# Binding a helix-turn-helix protein: a mutant-by-mutant walk through one minibinder

The surface in play is a compact patch where helix ends meet loops. It offers exposed greasy and aromatic side chains, a few charged ones, and stretches of backbone that can still take hydrogen bonds. It belongs to a DNA-binding helix-turn-helix protein from Lachnospiraceae, and the binder is a 92-residue helical minibinder. Everything below, poses and outcomes alike, was computed; nothing has been tested at the bench.

Target sequence: MEYPVLDAKATGARIKEIRKAYHIKVEEIARFMGFESDQAVYKWQRGDSLPTVDNLYALSRLFGTSVDDILRGSREKDESSSLPVYRDFYETKLAG

Starting binder: GMLSRVAKEFKKRKKAGMILLTQTRVRISAGVKSKKDLIEALKEVREIHKNDPEVVKLADKLLKLAEKIKESEVKEFAKELEELREEVLKAQ

Predicted complex (target, then binder):
Amino acid sequence: MEYPVLDAKATGARIKEIRKAYHIKVEEIARFMGFESDQAVYKWQRGDSLPTVDNLYALSRLFGTSVDDILRGSREKDESSSLPVYRDFYETKLAG
Amino acid sequence: GMLSRVAKEFKKRKKAGMILLTQTRVRISAGVKSKKDLIEALKEVREIHKNDPEVVKLADKLLKLAEKIKESEVKEFAKELEELREEVLKAQ
Repeated sequence: MEYPVLDAKATGARIKEIRKAYHIKVEEIARFMGFESDQAVYKWQRGDSLPTVDNLYALSRLFGTSVDDILRGSREKDESSSLPVYRDFYETKLAG
Repeated sequence: GMLSRVAKEFKKRKKAGMILLTQTRVRISAGVKSKKDLIEALKEVREIHKNDPEVVKLADKLLKLAEKIKESEVKEFAKELEELREEVLKAQ
């Protein structure tokens, strides 16, 4: 298949990576989303489902990242393991 | 504490409160050393979210309080920010 697709497992791993780097508990994300349990967030992290577009937007606001920083495509596996340095990201945005 | 007067406003704007308090915590999590560092962290989050009037409103309230504290109160203020974050989380 030539069409690029999202990699649910890599995207879930990325969500877990950012959450852990920022010391955010799964429960906190679930409460922020308004979920009654944290099962949906665990499903995302395992790659069993992708967040909806609205979920991704809310995650990007909570994490202070772009949606693209959260999503991983099938063509991006080799470079998905590093978390951007938080100050470099915000300094680029603020300095403009 | 120092933040008790704003707690009601944060519970009214729970999502904006979580955004502001979480991103401020990330910026000061290595240990806030000065009043200037605390104020810069709040200003950075405010600037990133400048098009979100609820985040801006809450950030301005925190900045007003932060400007009034003494250097000796900086670590207590940071601790109270985390306590406020926990209160907002529980109210969701």

On the target, the patch comprises Tyr22, His23, Ile24, Glu28, Arg31, Phe32, Met33 and Gly34, plus a second stretch from Arg61 to Gly64. Binder helix 2 did most of the work at the start. Its Lys15, Met18 and Ile19 lay against target Phe32, Thr22 sat on Ile24 and Leu62, and Gln23 and Arg25 hydrogen-bonded to target backbone. Binder His49 and Asp52 held target Arg61, while Arg85 and Leu89 on helix 5 met Glu28.

Each mutant was built on the current lead, meaning the best design so far.

## 1. K15A, I19Y and Q23S

All three substitutions fell on helix 2. Lys15 hydrogen-bonded to the backbone of target Phe32 and lay against its ring. Ile19 was buried against Phe32 and Arg61. Gln23 hydrogen-bonded to the backbone of Arg61 and touched Gly64.

Given K15A, I19Y and Q23S together, the variant was expected to fall far short of the current lead in binding the target, so the starting design stayed in place. The model gave no trustworthy pose, so there are no new contacts to read. Two of the changes shortened side chains that had been reaching target backbone, which may have contributed, but the trio can't be separated.

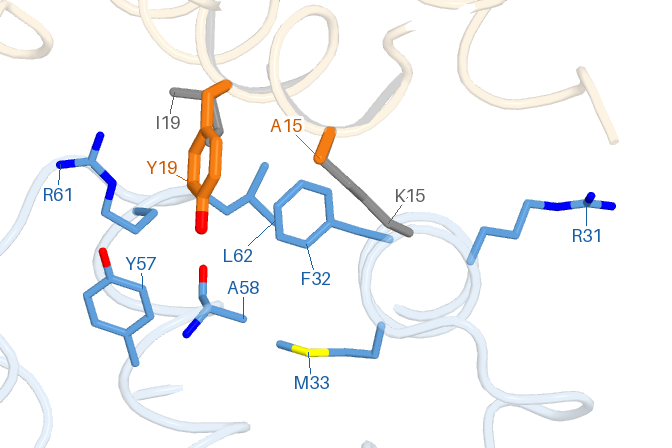
Close-up of I19Y and K15A laid onto the earlier design's pose, old side chains gray, new ones orange, and target residues including Phe32, Arg61 and Leu62 blue. In every panel, a dashed line is a polar contact in that particular model; the text counts only contacts that most of the models share.

## 2. K90L

Lys90 sits near the end of helix 5, where it only just reached target Arg31.

Entry — K90L, binder against the target: a predicted regression from the current lead, and a large one. The substitution was dropped. Again no reliable pose came out. The old contact was too slight to account for such a drop. All that can safely be said is that a charged side chain became a greasy one at the rim of the interface.

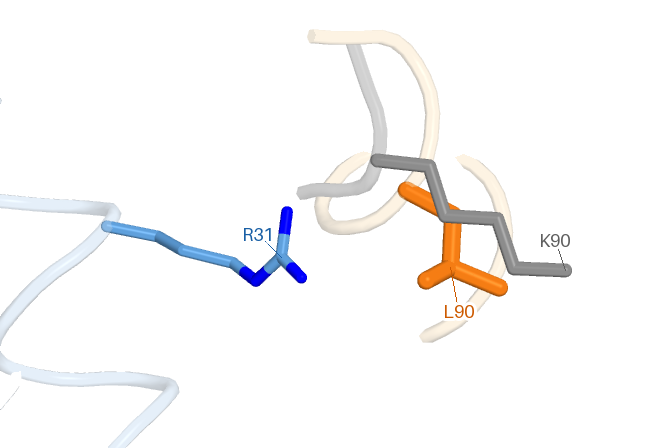
Close-up of K90L, with target Arg31 drawn.

## 3. I48K

Ile48, on helix 3, had no lasting contact with the target. It sits next to His49, which was already engaged with target Arg61.

With I48K in place, the binder was predicted to outperform the current lead, and it became the new one. Lys48 hydrogen-bonded to the backbone of target Gly64 and rested against that residue. The likely reason is simple: a long polar side chain could reach a backbone group that isoleucine had no means of bonding.

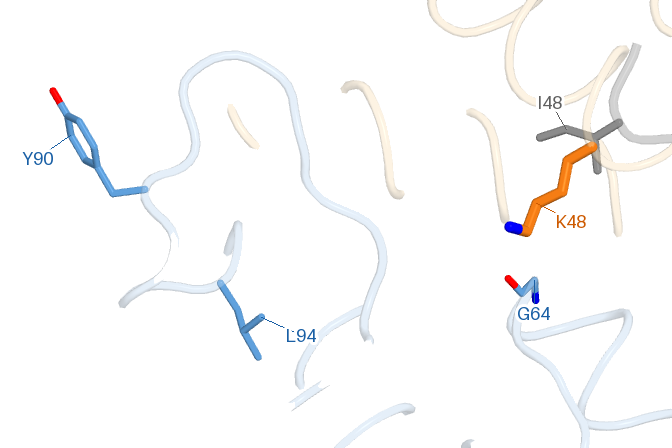
Close-up of I48K, with target Gly64, Tyr90 and Leu94 drawn.

## 4. L89F

Leu89 on helix 5 lay against target Glu28 and Arg31.

Adding L89F to the binder should make binding tighter, according to the prediction, so this mutant took over as the current lead, carrying I48K with it. Phe89 kept its place against Glu28, while the packing on Arg31 was no longer seen and the whole pose shifted a little. Phenylalanine's larger, flat aromatic face may suit this spot better than leucine, though the shift makes that a tentative reading.

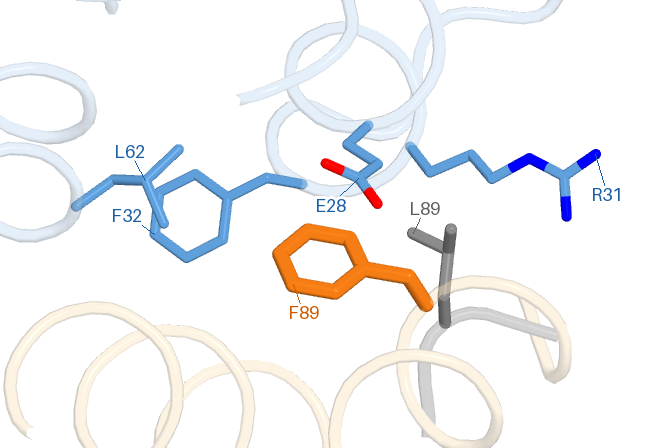
Close-up of L89F, with target Glu28, Arg31, Phe32 and Leu62 drawn.

## 5. T22V

Thr22, in the middle of helix 2, sat on target Ile24 and Leu62. Valine has nearly the same shape but swaps the hydroxyl for a methyl.

The T22V variant was likely to bind the target far less avidly than the current lead, by the model's estimate, and it was set aside. Oddly, Val22 still touched Ile24 and Leu62, and binder Phe89 even gained contact with target Glu27 and Arg31. The contacts don't explain the result. Losing the hydroxyl's polarity is the obvious suspect, but only a suspect.

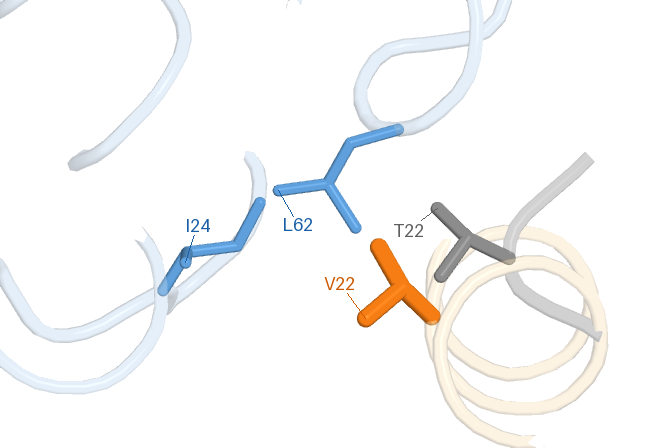
Close-up of T22V, with target Ile24 and Leu62 drawn.

## 6. Q23M, S29L and R85F

In the current lead, Gln23 hydrogen-bonded to the backbone of target Leu62 and Phe63 and touched Gly64. Ser29, further along helix 2, had no steady contact. Arg85 on helix 5 formed a salt bridge with target Glu28.

Given Q23M, S29L and R85F, the variant was expected to fall far short of the current lead, which therefore didn't change. No dependable pose was found. Two of the three substitutions replaced polar side chains that had partners with greasy ones that can't make the same bonds. That is a plausible cause, but the set doesn't show which change mattered most.

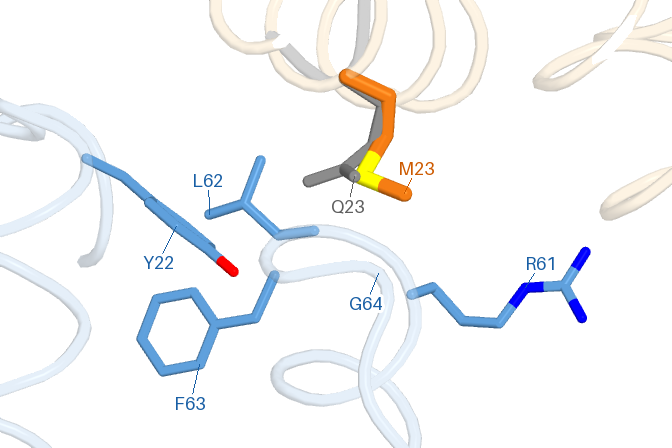
Close-up of Q23M laid onto the earlier design's pose, with target Tyr22, Arg61, Leu62, Phe63 and Gly64 drawn.

## 7. R25M

Arg25 on helix 2 hydrogen-bonded to the backbone of target Tyr22 and His23.

Entry — R25M, binder against the target: a predicted regression from the current lead, plain but not among the largest. The arginine stayed. Met25 had no steady contact with the target at all. Methionine has length but no charge and no hydrogen to donate, so the loss of those backbone bonds is the likely reason.

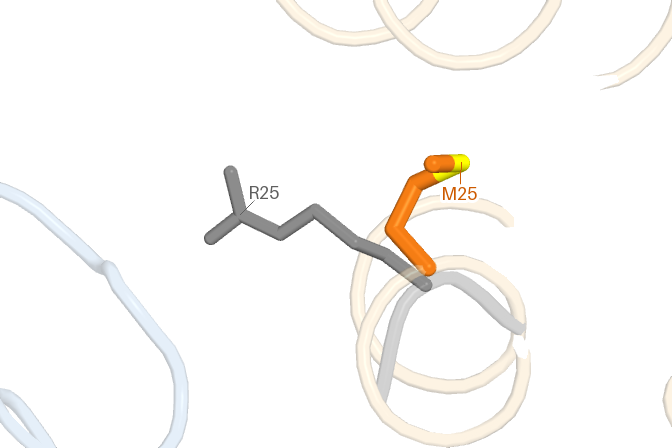
Close-up of R25M, with the old binder laid onto the new pose and no target residue close enough to be drawn.

## 8. M18L

Met18 on helix 2 lay against the ring of target Phe32. Leucine is also greasy, but shorter and branched.

With M18L in place, the binder was predicted to underperform the current lead by a wide margin, and the substitution wasn't kept. Leu18 still touched Phe32, so the listed contacts don't account for the drop. The difference in side-chain shape may matter here, but that is a guess.

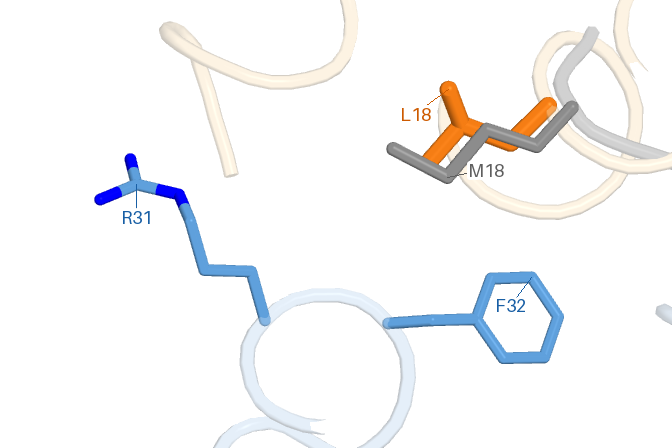
Close-up of M18L, with target Arg31 and Phe32 drawn.

## 9. S29L

This mutant tested S29L alone. Ser29 still had no steady partner on the target.

Adding S29L to the binder should make binding much weaker, the model said, and the current lead held. Leu29 did find a contact, lying against target His23. Elsewhere Lys15 gained a hydrogen bond to the backbone of Arg31 and Phe89 touched Glu27, but binder Glu86 ended up close to target Glu28. Those two negative charges would repel each other, which may be part of the cost.

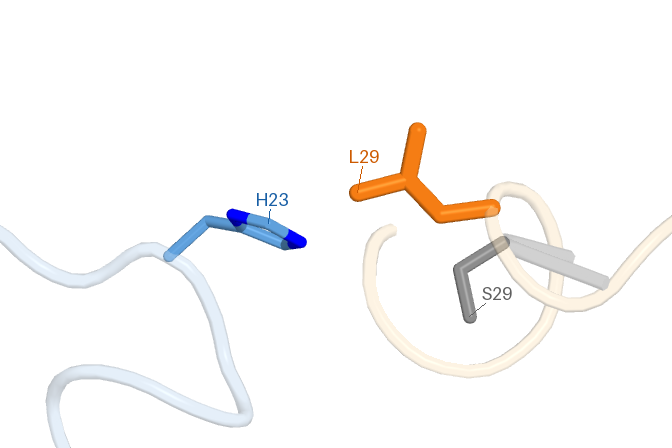
Close-up of S29L, with the old binder laid onto the new pose and target His23 drawn.

## 10. S29R, E67K and Q92P

Ser29 came up again, now as arginine. Glu67 on helix 4 had no steady target contact, and Gln92, at the chain's end, only grazed target Arg31.

The S29R, E67K and Q92P variant was likely to bind the target more avidly than the current lead, on the model's reckoning, and all three substitutions went forward. Arg29 hydrogen-bonded to target His23 and lay against it. Lys67 still had no steady contact, and Pro92 still only grazed Arg31. The new contact at His23 is the most visible change, but with three substitutions made at once, the gain can't be assigned to it.

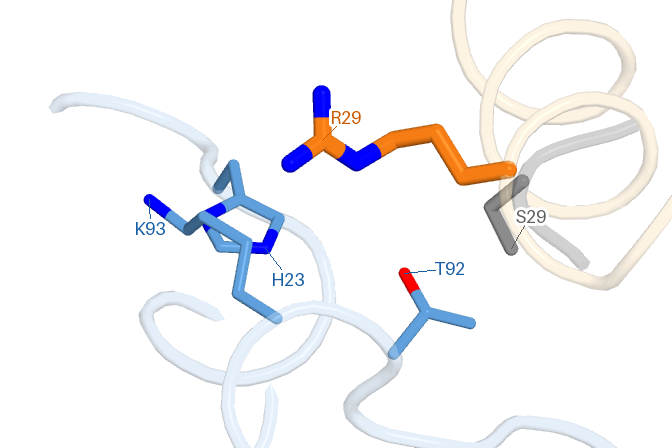
Close-up of S29R, with the old binder laid onto the new pose and target His23, Thr92 and Lys93 drawn.

## 11. R25K, V26D and F89I

Arg25 still held the backbone of target Tyr22 and His23, and Val26 beside it lay against Tyr22. Phe89 sat against Glu28, while its own backbone hydrogen-bonded to Arg31.

Given R25K, V26D and F89I, the variant was expected to fall far short of the current lead, which stayed as it was. The binder settled in a different pose. Lys25 formed a salt bridge with target Asp69, Asp26 had no steady contact, and Ile89 lay against Glu17 and Ile18. Putting a charge where valine had met an aromatic ring looks unfavorable, but no single substitution can be blamed.

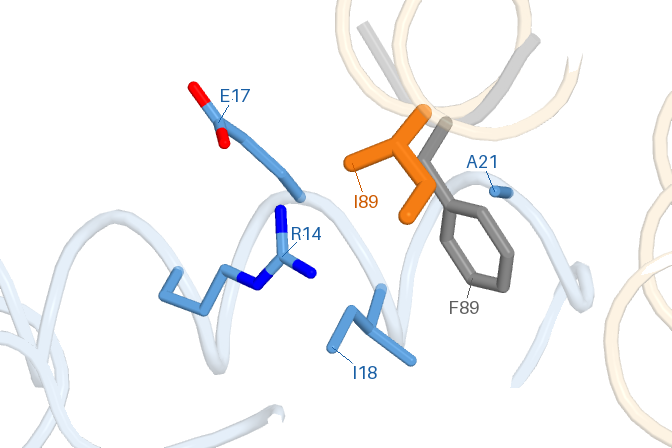
Close-up of F89I, with the old binder laid onto the new pose and target Arg14, Glu17, Ile18 and Ala21 drawn.

## 12. T22V

This was the same substitution as in mutant 5, now placed in a lead that also carried S29R, E67K and Q92P. Thr22 still sat on target Ile24 and Leu62.

Entry — T22V, binder against the target: a predicted regression from the current lead, again a large one. Threonine was retained. Val22 kept both contacts, Arg25 newly touched His23, and Val26 reached target Tyr86. As before, the contacts don't show what went wrong. The missing hydroxyl remains a possible cause, and the result held in both backgrounds.

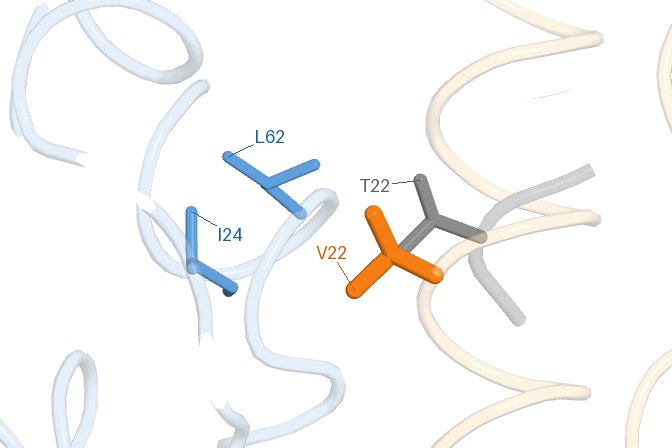
Close-up of T22V in the later lead, with target Ile24 and Leu62 drawn.

## 13. F89R

Phe89 lay against target Glu28, with its backbone bonded to Arg31. Arginine brings a positive charge to a spot that has one acidic and one basic neighbor on the target.

With F89R in place, the binder was predicted to underperform the current lead by a large margin, so Phe89 remained. The model offered no pose worth interpreting. Giving up the aromatic ring and adding a positive charge near Arg31 could both hurt, and any attraction to Glu28 evidently didn't make up for it in the prediction.

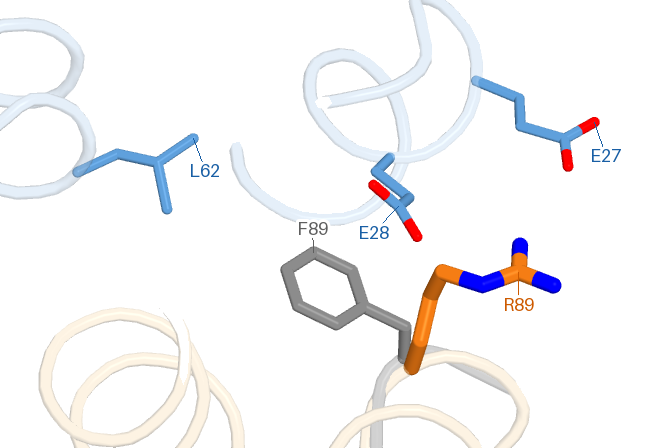
Close-up of F89R laid onto the earlier design's pose, with target Glu27, Glu28 and Leu62 drawn.

## 14. Q23A

Gln23 was still hydrogen-bonding to the backbone of target Leu62 and Phe63 and touching Gly64. Alanine cuts the side chain back to a single methyl.

Adding Q23A to the binder should make binding weaker, a plain loss by the model's estimate, and the glutamine was kept. Ala23 had no steady target contact, and a new touch between Arg25 and His23 didn't compensate. The lost hydrogen bonds are the likely reason.

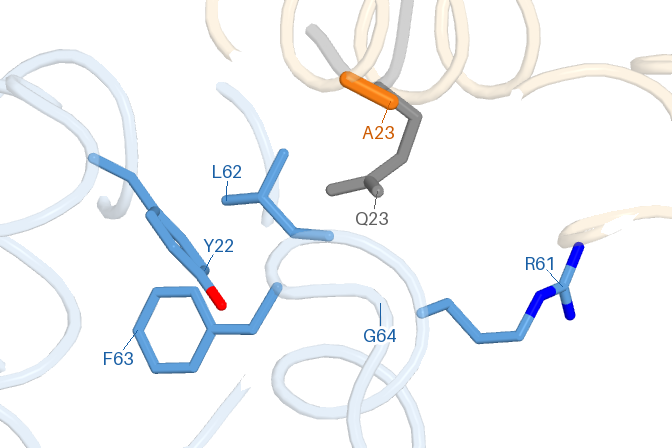
Close-up of Q23A, with target Tyr22, Arg61, Leu62, Phe63 and Gly64 drawn.

## 15. Q23Y

Same position, opposite direction: Gln23, with the contacts just described, became a large aromatic residue that can still hydrogen-bond.

The Q23Y variant was likely to bind the target far less avidly than the current lead, according to the model, and it was not adopted. Tyr23 hydrogen-bonded to the backbone of Arg61, Leu62 and Gly64 and lay against Phe63 and Gly64. Meanwhile Thr22 lost Leu62, and Arg29 lost its packing on His23. Tyrosine's bulk probably disturbed its neighbors, so more bonds at one position didn't mean a better interface.

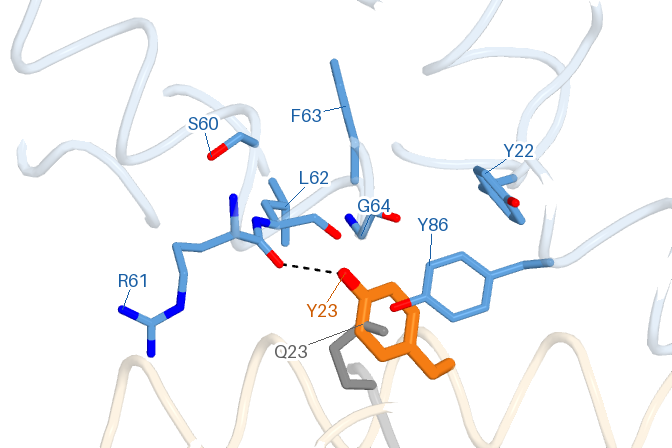
Close-up of Q23Y, with target residues including Arg61, Leu62, Phe63, Gly64 and Tyr86 drawn.

## 16. I19W

Ile19 was packed between target Phe32 and Arg61. Tryptophan is also largely greasy, but far bigger.

Given I19W, the variant was expected to fall far short of the current lead, and isoleucine kept its place. No credible pose emerged, so the new side chain's contacts are unknown. The likeliest explanation is size: there may be no room for the large ring system.

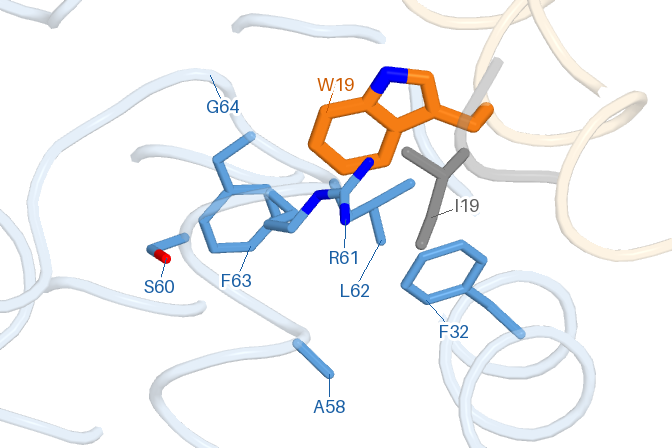
Close-up of I19W, with target residues including Phe32, Arg61, Leu62 and Phe63 drawn.

## 17. A30S, V55E and A91F

Ala30 on helix 2 had no steady contact. Val55 on helix 4 only brushed target Arg61. Ala91, near the chain's end, used its backbone to hydrogen-bond to Arg31.

Entry — A30S, V55E and A91F, binder against the target: no real change from the current lead was predicted, so the lead wasn't replaced. Glu55 formed a salt bridge with Arg61, Ser30 stayed without a partner, Phe91 had no steady contact, and the pose shifted. The new salt bridge and the lost backbone bond may have roughly cancelled out, though the set can't prove it.

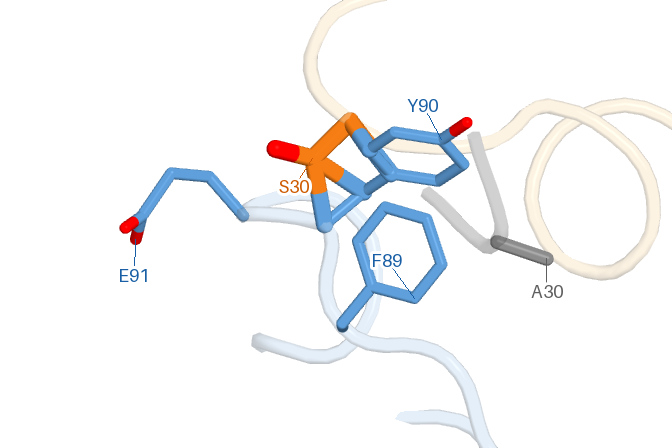
Close-up of A30S, with the old binder laid onto the new pose and target Phe89, Tyr90 and Glu91 drawn.

## 18. K15H

Lys15 hydrogen-bonded to the backbone of target Phe32 and lay against its side chain.

With K15H in place, the binder was predicted to match the current lead, and lysine was left in. His15 made the same hydrogen bond and the same packing contact. Both side chains are polar and long enough to do this job, which fits the even result.

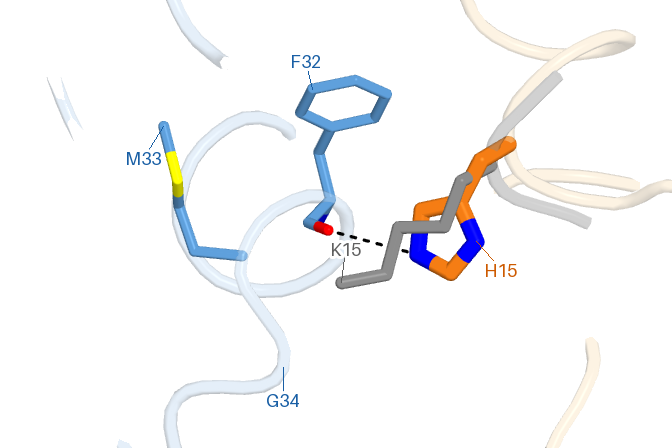
Close-up of K15H, with target Phe32, Met33 and Gly34 drawn.

## 19. K14Q

Lys14 on helix 2 had no steady target contact. The substitution removed a positive charge but kept a polar side chain.

Adding K14Q to the binder should make binding no different, by the model's estimate, and the lead stood. Gln14 came only marginally near Arg31, and the backbone bond from binder Lys90 to Arg31 disappeared. A residue with so little contact probably had little to lose.

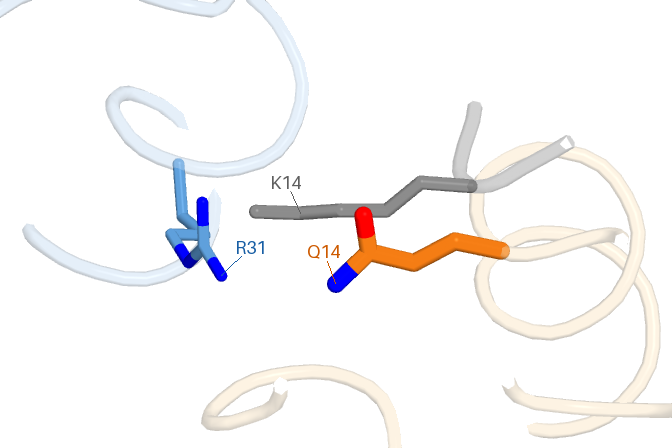
Close-up of K14Q, with target Arg31 drawn.

## Where the design ended up

The best design overall was the mutant from round 10. It carries I48K, L89F, S29R, E67K and Q92P, and was predicted to be far better than the starting binder, with a confident modelled interface.

Final binder: GMLSRVAKEFKKRKKAGMILLTQTRVRIRAGVKSKKDLIEALKEVREKHKNDPEVVKLADKLLKLAKKIKESEVKEFAKELEELREEVFKAP

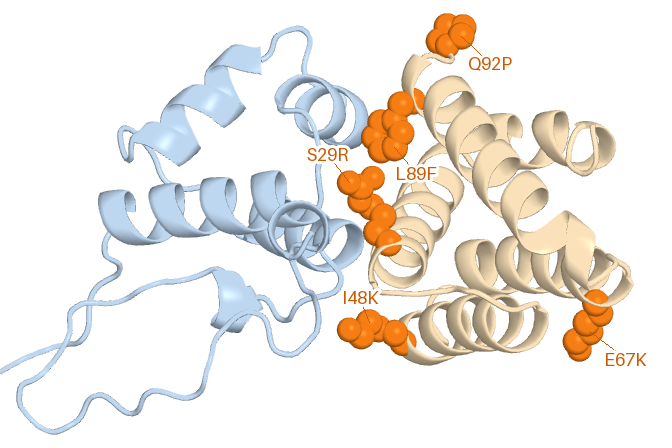
The whole final complex, target pale blue and binder pale orange, with the side chains that differ from the start shown as orange spheres.

## What this target wants from a binder

The predictions favor a helix that presents greasy and polar side chains in alternation. Met18 and Ile19 cover target Phe32, and neither tolerated its tested single replacement: leucine at 18 or tryptophan at 19. Thr22 faces Ile24 and Leu62, and valine did badly there twice, for reasons the contacts leave open.

Around those residues, the predictions favor side chains that can hydrogen-bond to exposed target backbone. Gln23 does this at Leu62 and Phe63, where alanine was too small and tyrosine probably too bulky. Arg25 does it at Tyr22 and His23, and methionine could not. Lys48 does it at Gly64, a clear predicted gain over isoleucine. At position 15, lysine and histidine served equally well.

On helix 5, position 89 favors phenylalanine beside Glu28. Leucine was weaker and arginine much worse; isoleucine also failed, but only in a group. Lys90 is better not made leucine, even though its contacts don't say why.

Some points remain less certain. Arg29 meets His23 in the best design, but it arrived with two other substitutions; leucine there, tested alone, was poor. His49 and Asp52 on Arg61, and Arg85 on Glu28, look sensible by charge and polarity, yet none was tested alone.

What to avoid, on these predictions: greasy replacements for side chains that bond to the target, oversized rings in the middle of helix 2, and judging a substitution by its number of contacts alone.